The target is an alpha-1,2-fucosyltransferase from Alphaproteobacteria, or possibly one domain of it. The site of interest spans helices, strands and loops, and mixes hydrophobic side chains with a few polar and charged ones.

Target sequence: MAHVVVRTHGGLGNQLFQLLYARLYARVHGADLSEIHDLRYAHAFGRSGELARAPAPAPLRRMISGLRIPKLATRIGSARNAVHLVGTTYLDGYFQQVEDYAGFSDAILRDELIRLRNELCVSNAPARERGMHLRLGDFFASDADVVAHLVERLKKLGPDTSIVTNEEDRLAAPEIAAILTANGARVVPTGDMTPEQVLRTLASFRHVDGNDSTLLFWASVLSGMDCEYRNVNLRMLRERFIHVLAS

The starting design is a 67-residue minibinder with three helices: MSKQFVKLSIAVHLEFLFAENGGKVPKSKLRKAMKEYFAALKKEVPEITDEDMKEFKQFFENFLKEL

The predicted pose of the binder on its target:
Amino acid sequence: MAHVVVRTHGGLGNQLFQLLYARLYARVHGADLSEIHDLRYAHAFGRSGELARAPAPAPLRRMISGLRIPKLATRIGSARNAVHLVGTTYLDGYFQQVEDYAGFSDAILRDELIRLRNELCVSNAPARERGMHLRLGDFFASDADVVAHLVERLKKLGPDTSIVTNEEDRLAAPEIAAILTANGARVVPTGDMTPEQVLRTLASFRHVDGNDSTLLFWASVLSGMDCEYRNVNLRMLRERFIHVLAS
Amino acid sequence: MSKQFVKLSIAVHLEFLFAENGGKVPKSKLRKAMKEYFAALKKEVPEITDEDMKEFKQFFENFLKEL
């Protein structure tokens, strides 16, 4: 039996692309698929359910974590992100471009997207109307700057907007909290959530205003939740993946 | 082909062996399987020097000591 190995790395959204591509690749080539997770990233998708593998012995995990994995993989149809050695194909890339998926039929793509949706437990029945995925970071030095930013976004989104954020402590500041109340906004704290829980939370809205993140991409694709991407490539991928899931 | 990638391939094959055997593999079975792997590796990548091959075999032996 041929083998395919994918290195998973980055946040959950990145890992989902890597896994999707690897599953499609392995299916097309009739190969067994295994995952190697880059342990520099504490969270690994599939630690529950059937994606979790029987744990390798601790010495083996240490052996793998001590390695620096070069970019060796090539795309299907190009010389990137795949390397072949001793009957095994090693996939090491992001796999987030429209062309990465051009060679896969809608039928197998649909099957694998449905599989991911089931594994992530994403519902297609939204419970809430509008969300805002909020990341403040160091970009907003003062509470007044945060207030101005939120007033502008909330004006566009309207009342009953839920603010999904891991910076809930910052929003508890009196000036900021007052503006949230005045605009009928609620805070949905994510600081104690796993990435899968954050994804499901974002997916629970009919519409989310947010950044061009891969986590938001997956929440939107798997639930049908509406969001707008500035990145043309992600927009085209979303359109194809949603079309395939509706078929 | 980097030494780090070859070491990864060794670790991956060890992972296949553990997965195929329910998470536990006798050291003798690991040694037999990896002897075959090193032979196939040398055949496929003949430019691997004897010195580098010793390093890869030592990498495997270090794993066995911790197992």

All structures and outcomes here are computed, and none comes from a laboratory measurement. Each variant is compared with the parent sequence, meaning the best design so far. Edits always refer to binder residues.

## Variant 1: Phe63Ile + Glu66Asp

In the binder's third helix, Phe63 rests on target Pro59, Leu60 and Met63, while Glu66 touches target Pro59 and forms a salt bridge with target Arg62. With these edits in place, the target is predicted to be engaged about as well as by the parent sequence, which stays.

Ile63 keeps only target Met63, and the salt bridge disappears. The lost contacts may be dispensable, or offset by new ones along the first helix.

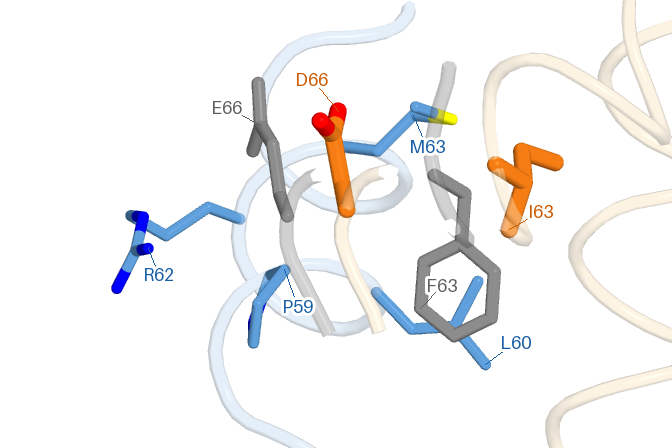
Phe63Ile + Glu66Asp beside target Pro59, Leu60, Arg62 and Met63, with old side chains gray, new ones orange and target residues blue. These views use one predicted model apiece and draw its polar contacts as dashes; some don't hold up in repeat predictions, and the text doesn't count them.

## Variant 2: Gln4Gly + Ser9Trp + Tyr37Trp

In the first helix, Gln4 grazes target Leu67 and Arg68, and Ser9 grazes target Leu85 and Tyr90. Tyr37, in the second, meets target Val86. Our computational screen predicts that these edits weaken binding.

Trp9 reaches target Leu85, Val86 and Thr88, but Trp37 makes no lasting contact. That loss, or glycine loosening the helix, may outweigh the added packing.

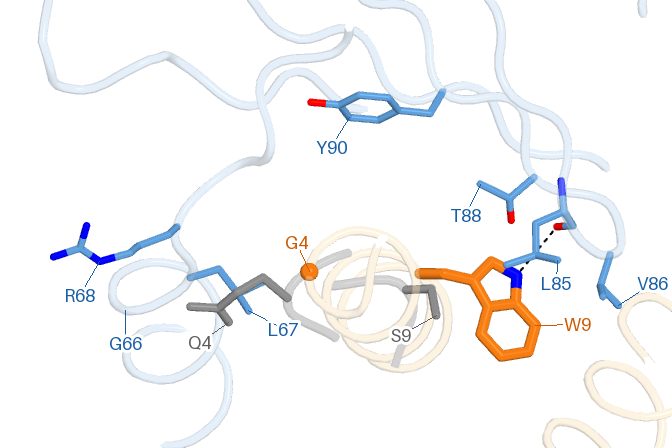
Gln4Gly + Ser9Trp near target Leu67, Arg68, Leu85 and Val86.

## Variant 3: Ser9Trp + Leu41Ser + Leu67Val

Ser9 only brushes the target, whereas second-helix Leu41 sits against target Leu85 and Val86, and the binder's terminal Leu67 touches target Pro57. Against the parent sequence, this variant likely loses heavily on predicted binding.

No reliable bound arrangement emerges. Replacing a hydrophobic contact with small, polar Ser41 is one plausible cause.

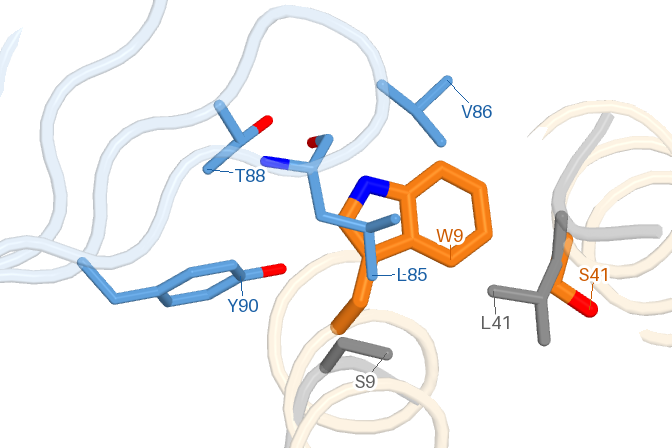
Ser9Trp + Leu41Ser with target Leu85, Val86, Thr88 and Tyr90.

## Variant 4: Leu8Thr + Tyr37Met + Leu41Gly

First-helix Leu8 nestles among target Ile36, Leu67 and Ile69, while Tyr37 and Leu41 share target Val86. The prediction flags a possible large affinity loss.

The binder cannot be placed with confidence. Threonine and glycine probably remove too much hydrophobic surface from two helices at once.

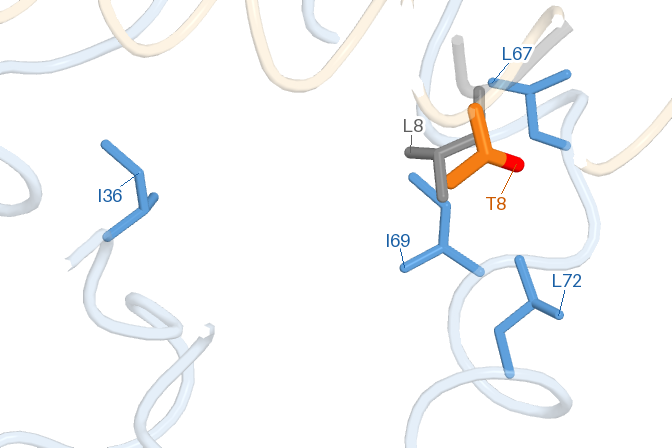
Leu8Thr among target Ile36, Leu67, Ile69 and Leu72.

## Variant 5: Ser9Asn + Ala11Leu

Ser9 lies at the edge of target Leu85 and Tyr90, and nearby Ala11 touches target Met63 and Ile64. With both edits in place, modelled engagement is about equal, and the parent sequence is retained.

Asn9 hydrogen-bonds to target Tyr90, and Leu11 adds target Leu60 and Leu67. A little packing is lost elsewhere, perhaps cancelling these gains.

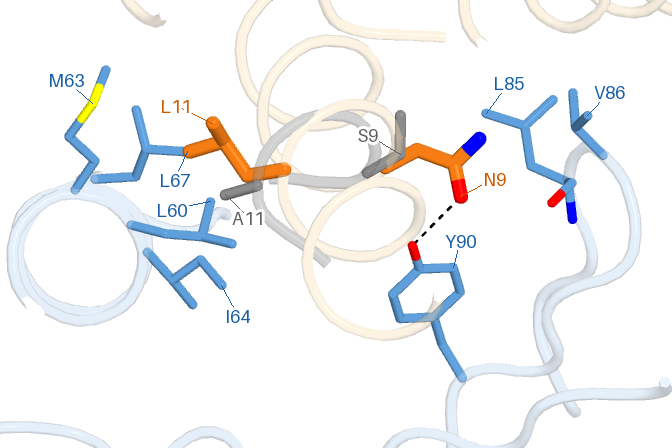
Ser9Asn + Ala11Leu facing target Leu60, Met63, Ile64 and Tyr90.

## Variant 6: Phe5Ala + Val12Gln + Glu44Tyr

First-helix Phe5 lies against target Leu72, Val83, Leu85 and Tyr90, and Val12 shares that tyrosine. Second-helix Glu44 touches target Leu85 and Val86, hydrogen-bonding to the latter's backbone. The screen predicts much weaker binding.

No dependable complex forms in the model. Losing the Phe5 ring is a likely contributor, though all three edits disturb existing contacts.

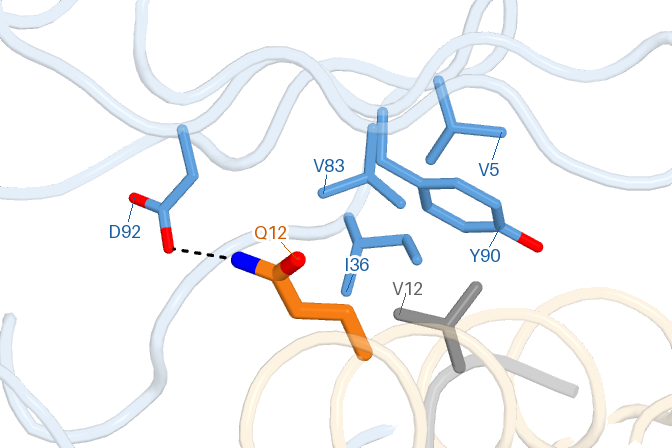
Val12Gln near target Val5, Ile36, Val83 and Tyr90.

## Variant 7: Tyr37Phe + Glu66Asn

Tyr37 contacts target Val86, and Glu66 pairs with target Arg62. Against the parent sequence, this variant likely loses on computed binding.

Phe37 keeps its contact, while Asn66 gives up the salt bridge. Variant 1 tolerates losing that bridge, so the missing charge or tyrosine hydroxyl may matter in ways the contacts do not show.

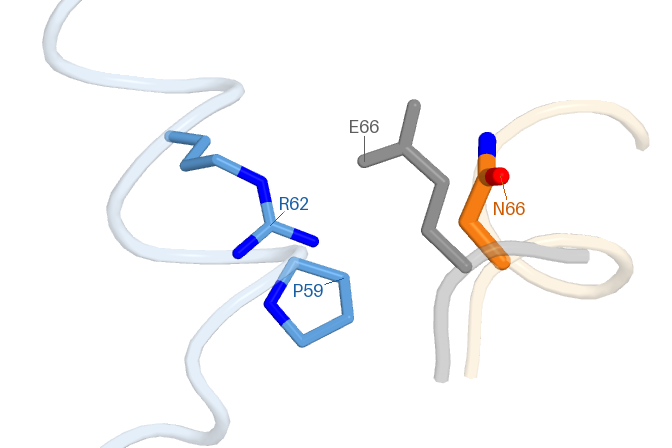
Glu66Asn opposite target Pro59 and Arg62.

## Variant 8: Ser9Asp + Glu15Met + Phe16Arg

Along the first helix, Ser9 skims target Leu85 and Tyr90, Glu15 skims target Leu60 and Ile64, and Phe16 leans on target His3 and Val5. The prediction flags a possible affinity gain, and this variant becomes the parent sequence.

Asp9 hydrogen-bonds to target Tyr90. Met15 settles among target Leu51, Ala54, Ala56, Leu60 and Ile64, and Arg16 forms a salt bridge with target Asp32. Binder His13 also gains hydrogen bonds to target Val86 and Thr88. Better chemical matching is the likely reason: a flexible nonpolar chain replaces a charge at a hydrophobic patch, and a positive charge meets a negative one. No edit can be credited alone.

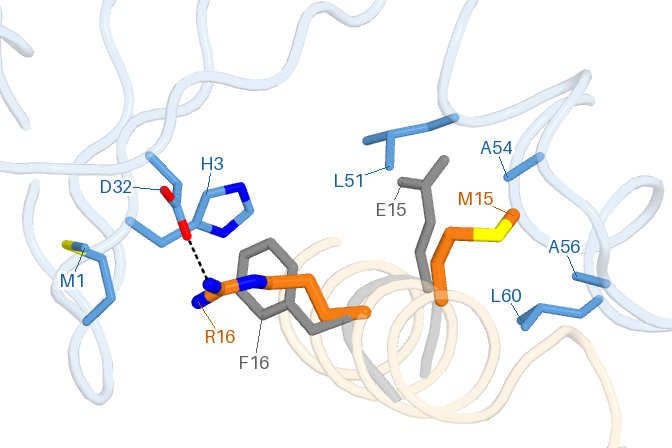
Glu15Met + Phe16Arg with target His3, Asp32, Leu51, Ala54 and Leu60.

## Variant 9: Gln4Glu + Asp9Asn + His13Gln

Gln4 hardly reaches the target, Asp9 bonds to target Tyr90, and His13 bonds to target Thr88 and the Val86 backbone. With these edits in place, predicted engagement is about the same, so none is kept.

Glu4 remains peripheral. Gln13 retains only the bond to target Thr88, but Asn9 adds one to the target's Leu85 backbone, possibly an even trade.

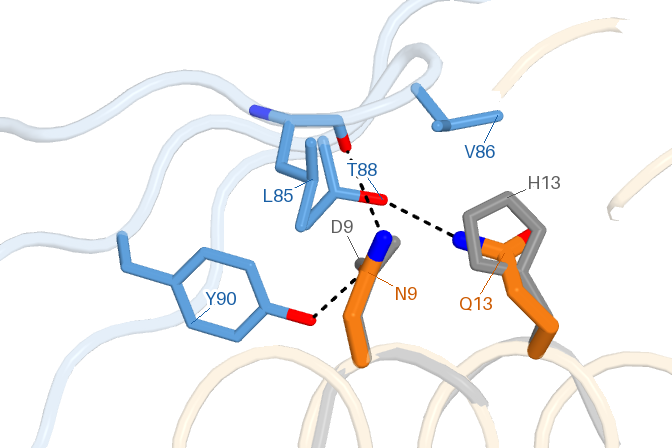
Asp9Asn + His13Gln alongside target Leu85, Val86, Thr88 and Tyr90.

## Variant 10: Leu8Glu + Tyr37His

Leu8 now touches target Leu67 and Ile69, and Tyr37 still meets target Val86. The screen predicts that this pair greatly weakens binding.

The binder has no convincing placement. Glu8 would bring a charge into hydrophobic surroundings, where shedding its water is probably costly.

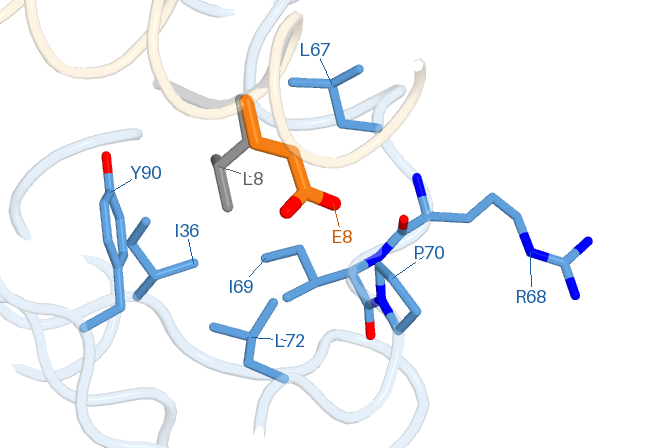
Leu8Glu, laid onto the parent sequence's pose, near target Ile36, Leu67 and Ile69.

## Variant 11: Leu41Ile + Glu44Leu

Leu41 covers target Leu85 and Val86, and Glu44 bonds to the target's Val86 backbone. Against the parent sequence, the pair likely loses by a wide margin in modelled binding.

Both new side chains touch only target Leu85. Leucine's side chain cannot hydrogen-bond, and binder His13 loses its bonds too, suggesting a looser hold on this target loop.

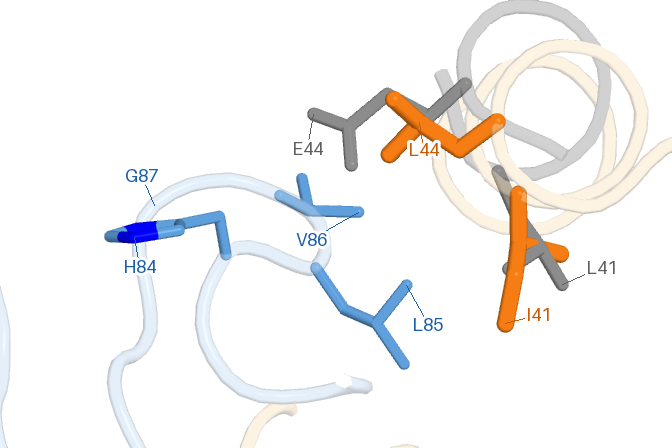
Leu41Ile + Glu44Leu beside target His84, Leu85, Val86 and Gly87.

## Variant 12: Val12Pro + Ala40Phe + Glu66Ala

Val12 contacts target Leu51 and Tyr90, second-helix Ala40 grazes target Val86, and Glu66 pairs with target Arg62. The calculation flags a possible steep drop in affinity.

No trustworthy pose results. Proline lacks the backbone hydrogen that a helix relies on, so Pro12 may distort the first helix in the middle of the interface.

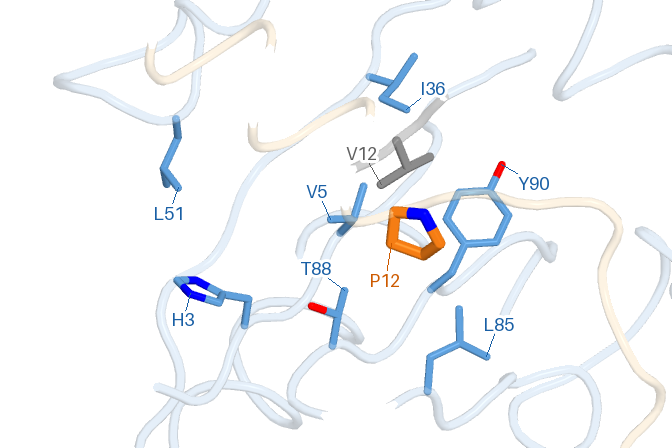
Val12Pro near target Val5, Ile36, Leu51 and Tyr90.

## Variant 13: Phe5Asn + Gly23Ile

Phe5 sits among target Leu72, Val83, Leu85 and Tyr90, while Gly23, in a binder loop, brushes target Pro55 and Pro57. With these edits in place, the target is predicted to be engaged far less well.

Ile23 packs against both prolines, but Asn5 makes only glancing contact. The added packing apparently cannot replace the ring, and removing glycine may also strain the loop.

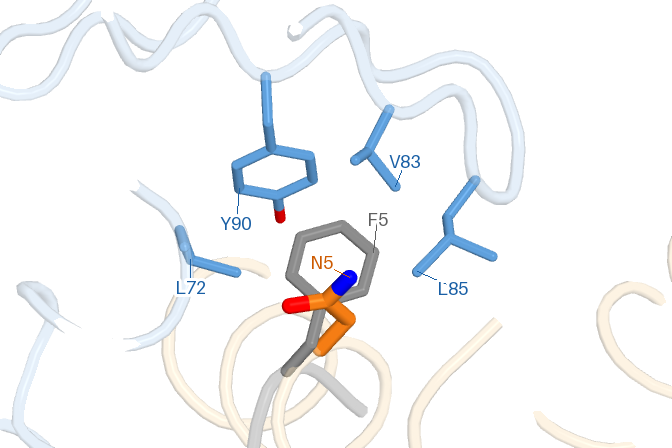
Phe5Asn facing target Leu72, Val83, Leu85 and Tyr90.

## Variant 14: Met1Ala + Leu8Lys + Asp9Leu

The binder's Met1 touches target Leu85, Leu8 meets target Leu67 and Ile69, and Asp9 bonds to target Tyr90. Our screen predicts sharply weaker binding.

Ala1 has no stable contact, Lys8 keeps only target Leu67, and Leu9 packs without the hydrogen bond. Position 8 appears to suit a positive charge no better than a negative one.

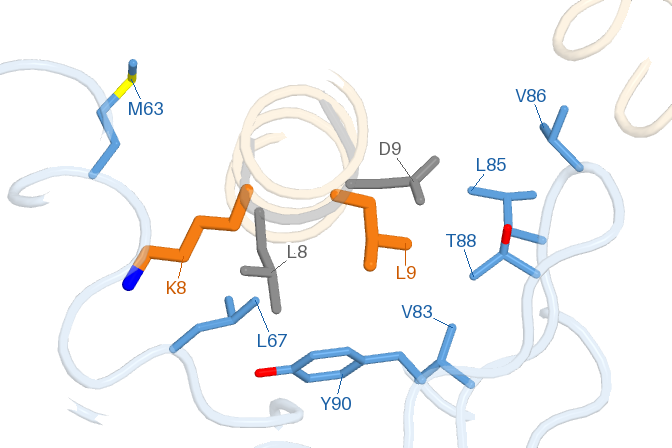
Leu8Lys + Asp9Leu with target Leu67, Leu85 and Tyr90.

## Variant 15: Phe5Leu + Leu41Lys

Phe5 occupies the patch around target Val83 and Tyr90, and Leu41 rests on target Leu85 and Val86. Against the parent sequence, this variant likely loses substantially on predicted binding.

Leu5 keeps only target Tyr90, Lys41 scarcely reaches its neighbors on the target, and binder His13 loses its bonds. Leucine may be too small to stand in for the ring, and lysine too polar for its patch.

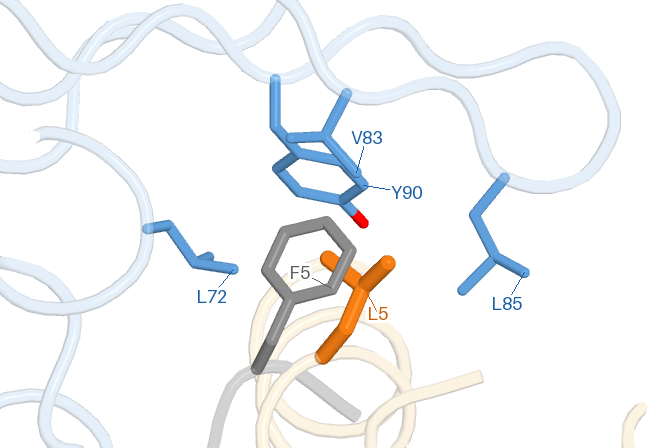
Phe5Leu beside target Leu72, Val83, Leu85 and Tyr90.

## Variant 16: Ala40Gln + Leu41Val + Glu44Leu

All three positions face target Val86: Ala40 grazes it, Leu41 presses against it and Glu44 bonds to its backbone. The prediction flags a possible major affinity loss.

Gln40 and Leu44 pack against that valine, but Val41 barely reaches it, and the hydrogen bonds from binder positions 13 and 44 vanish. Packing alone seems insufficient at this loop.

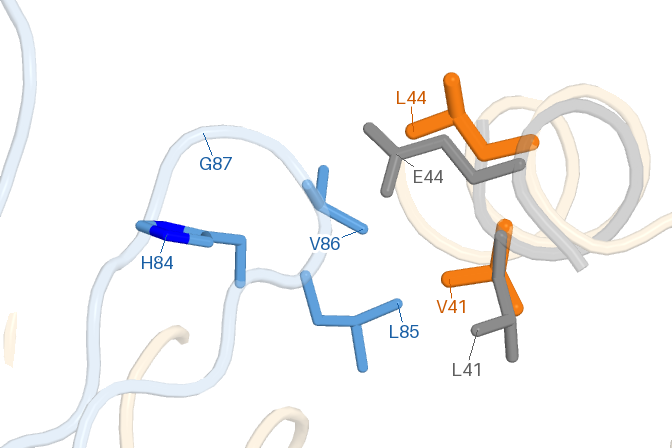
Leu41Val + Glu44Leu next to target Leu85, Val86 and Gly87.

## Variant 17: Met15Gln + Phe18Gly + Glu44Ala

Met15 fills the patch around target Leu51, first-helix Phe18 covers target Ala56, Pro57 and Leu60, and Glu44 bonds to target Val86. With these edits in place, modelled engagement is far worse.

Gln15 hydrogen-bonds to the backbone of target Leu51 and Ala54, but Gly18 and Ala44 offer almost no contact. The new bonds probably cannot repay the lost ring and loop attachment.

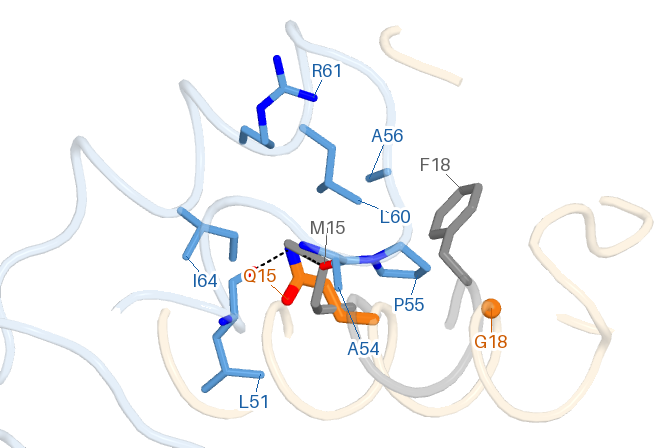
Met15Gln + Phe18Gly near target Leu51, Ala54, Ala56 and Leu60.

## Variant 18: Leu8Phe + His13Lys

Leu8 touches target Leu67 and Ile69, while His13 bonds to target Val86 and Thr88. The screen predicts stronger binding, and both edits are carried forward.

Phe8 spreads across target Ile36, Ile64, Ile69, Pro70 and Tyr90. Lys13 preserves histidine's hydrogen bonds and adds one to the target's Leu85 backbone. The ring probably fills the hydrophobic space more fully, while lysine's flexible amine suits backbone oxygens. Either edit, or both, could be responsible.

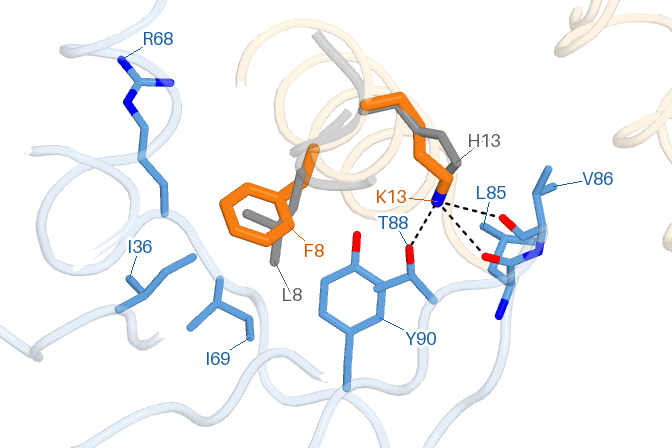
Leu8Phe + His13Lys with target Ile36, Ile69, Leu85, Val86, Thr88 and Tyr90.

## What the predictions favor

The best design overall carries Ser9Asp + Glu15Met + Phe16Arg from variant 8 and Leu8Phe + His13Lys from variant 18. It is predicted to bind far better than the start, with a confidently modelled interface.

Final sequence: MSKQFVKFDIAVKLMRLFAENGGKVPKSKLRKAMKEYFAALKKEVPEITDEDMKEFKQFFENFLKEL

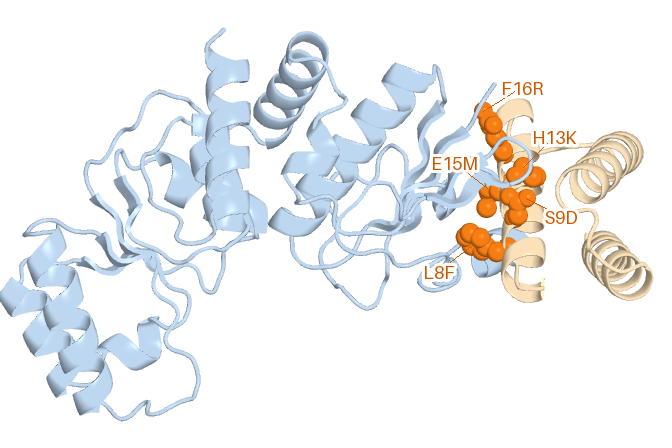
The final complex, with the target pale blue, the binder pale orange and side chains that differ from the start as orange spheres.

Every variant combines edits, so preferences at single positions are inferences. The predictions favor a first helix that carries most of the interface, with aromatic rings at binder positions 5, 8 and 18, valine at 12 and a flexible hydrophobic chain at 15. Around these they favor well-matched polar groups: aspartate or asparagine at 9 for target Tyr90, lysine at 13 for the target backbone at Leu85 and Val86, and arginine at 16 for target Asp32.

On the second helix, they favor keeping Tyr37, Leu41 and Glu44 around target Val86, combining close packing with a backbone hydrogen bond. Binder positions 11 and 63 look more forgiving.

They disfavor polar or charged side chains at binder positions 8 and 41, smaller ones at 5, proline or glycine within the contact helices, and trading the Glu44 hydrogen bond for hydrophobic bulk.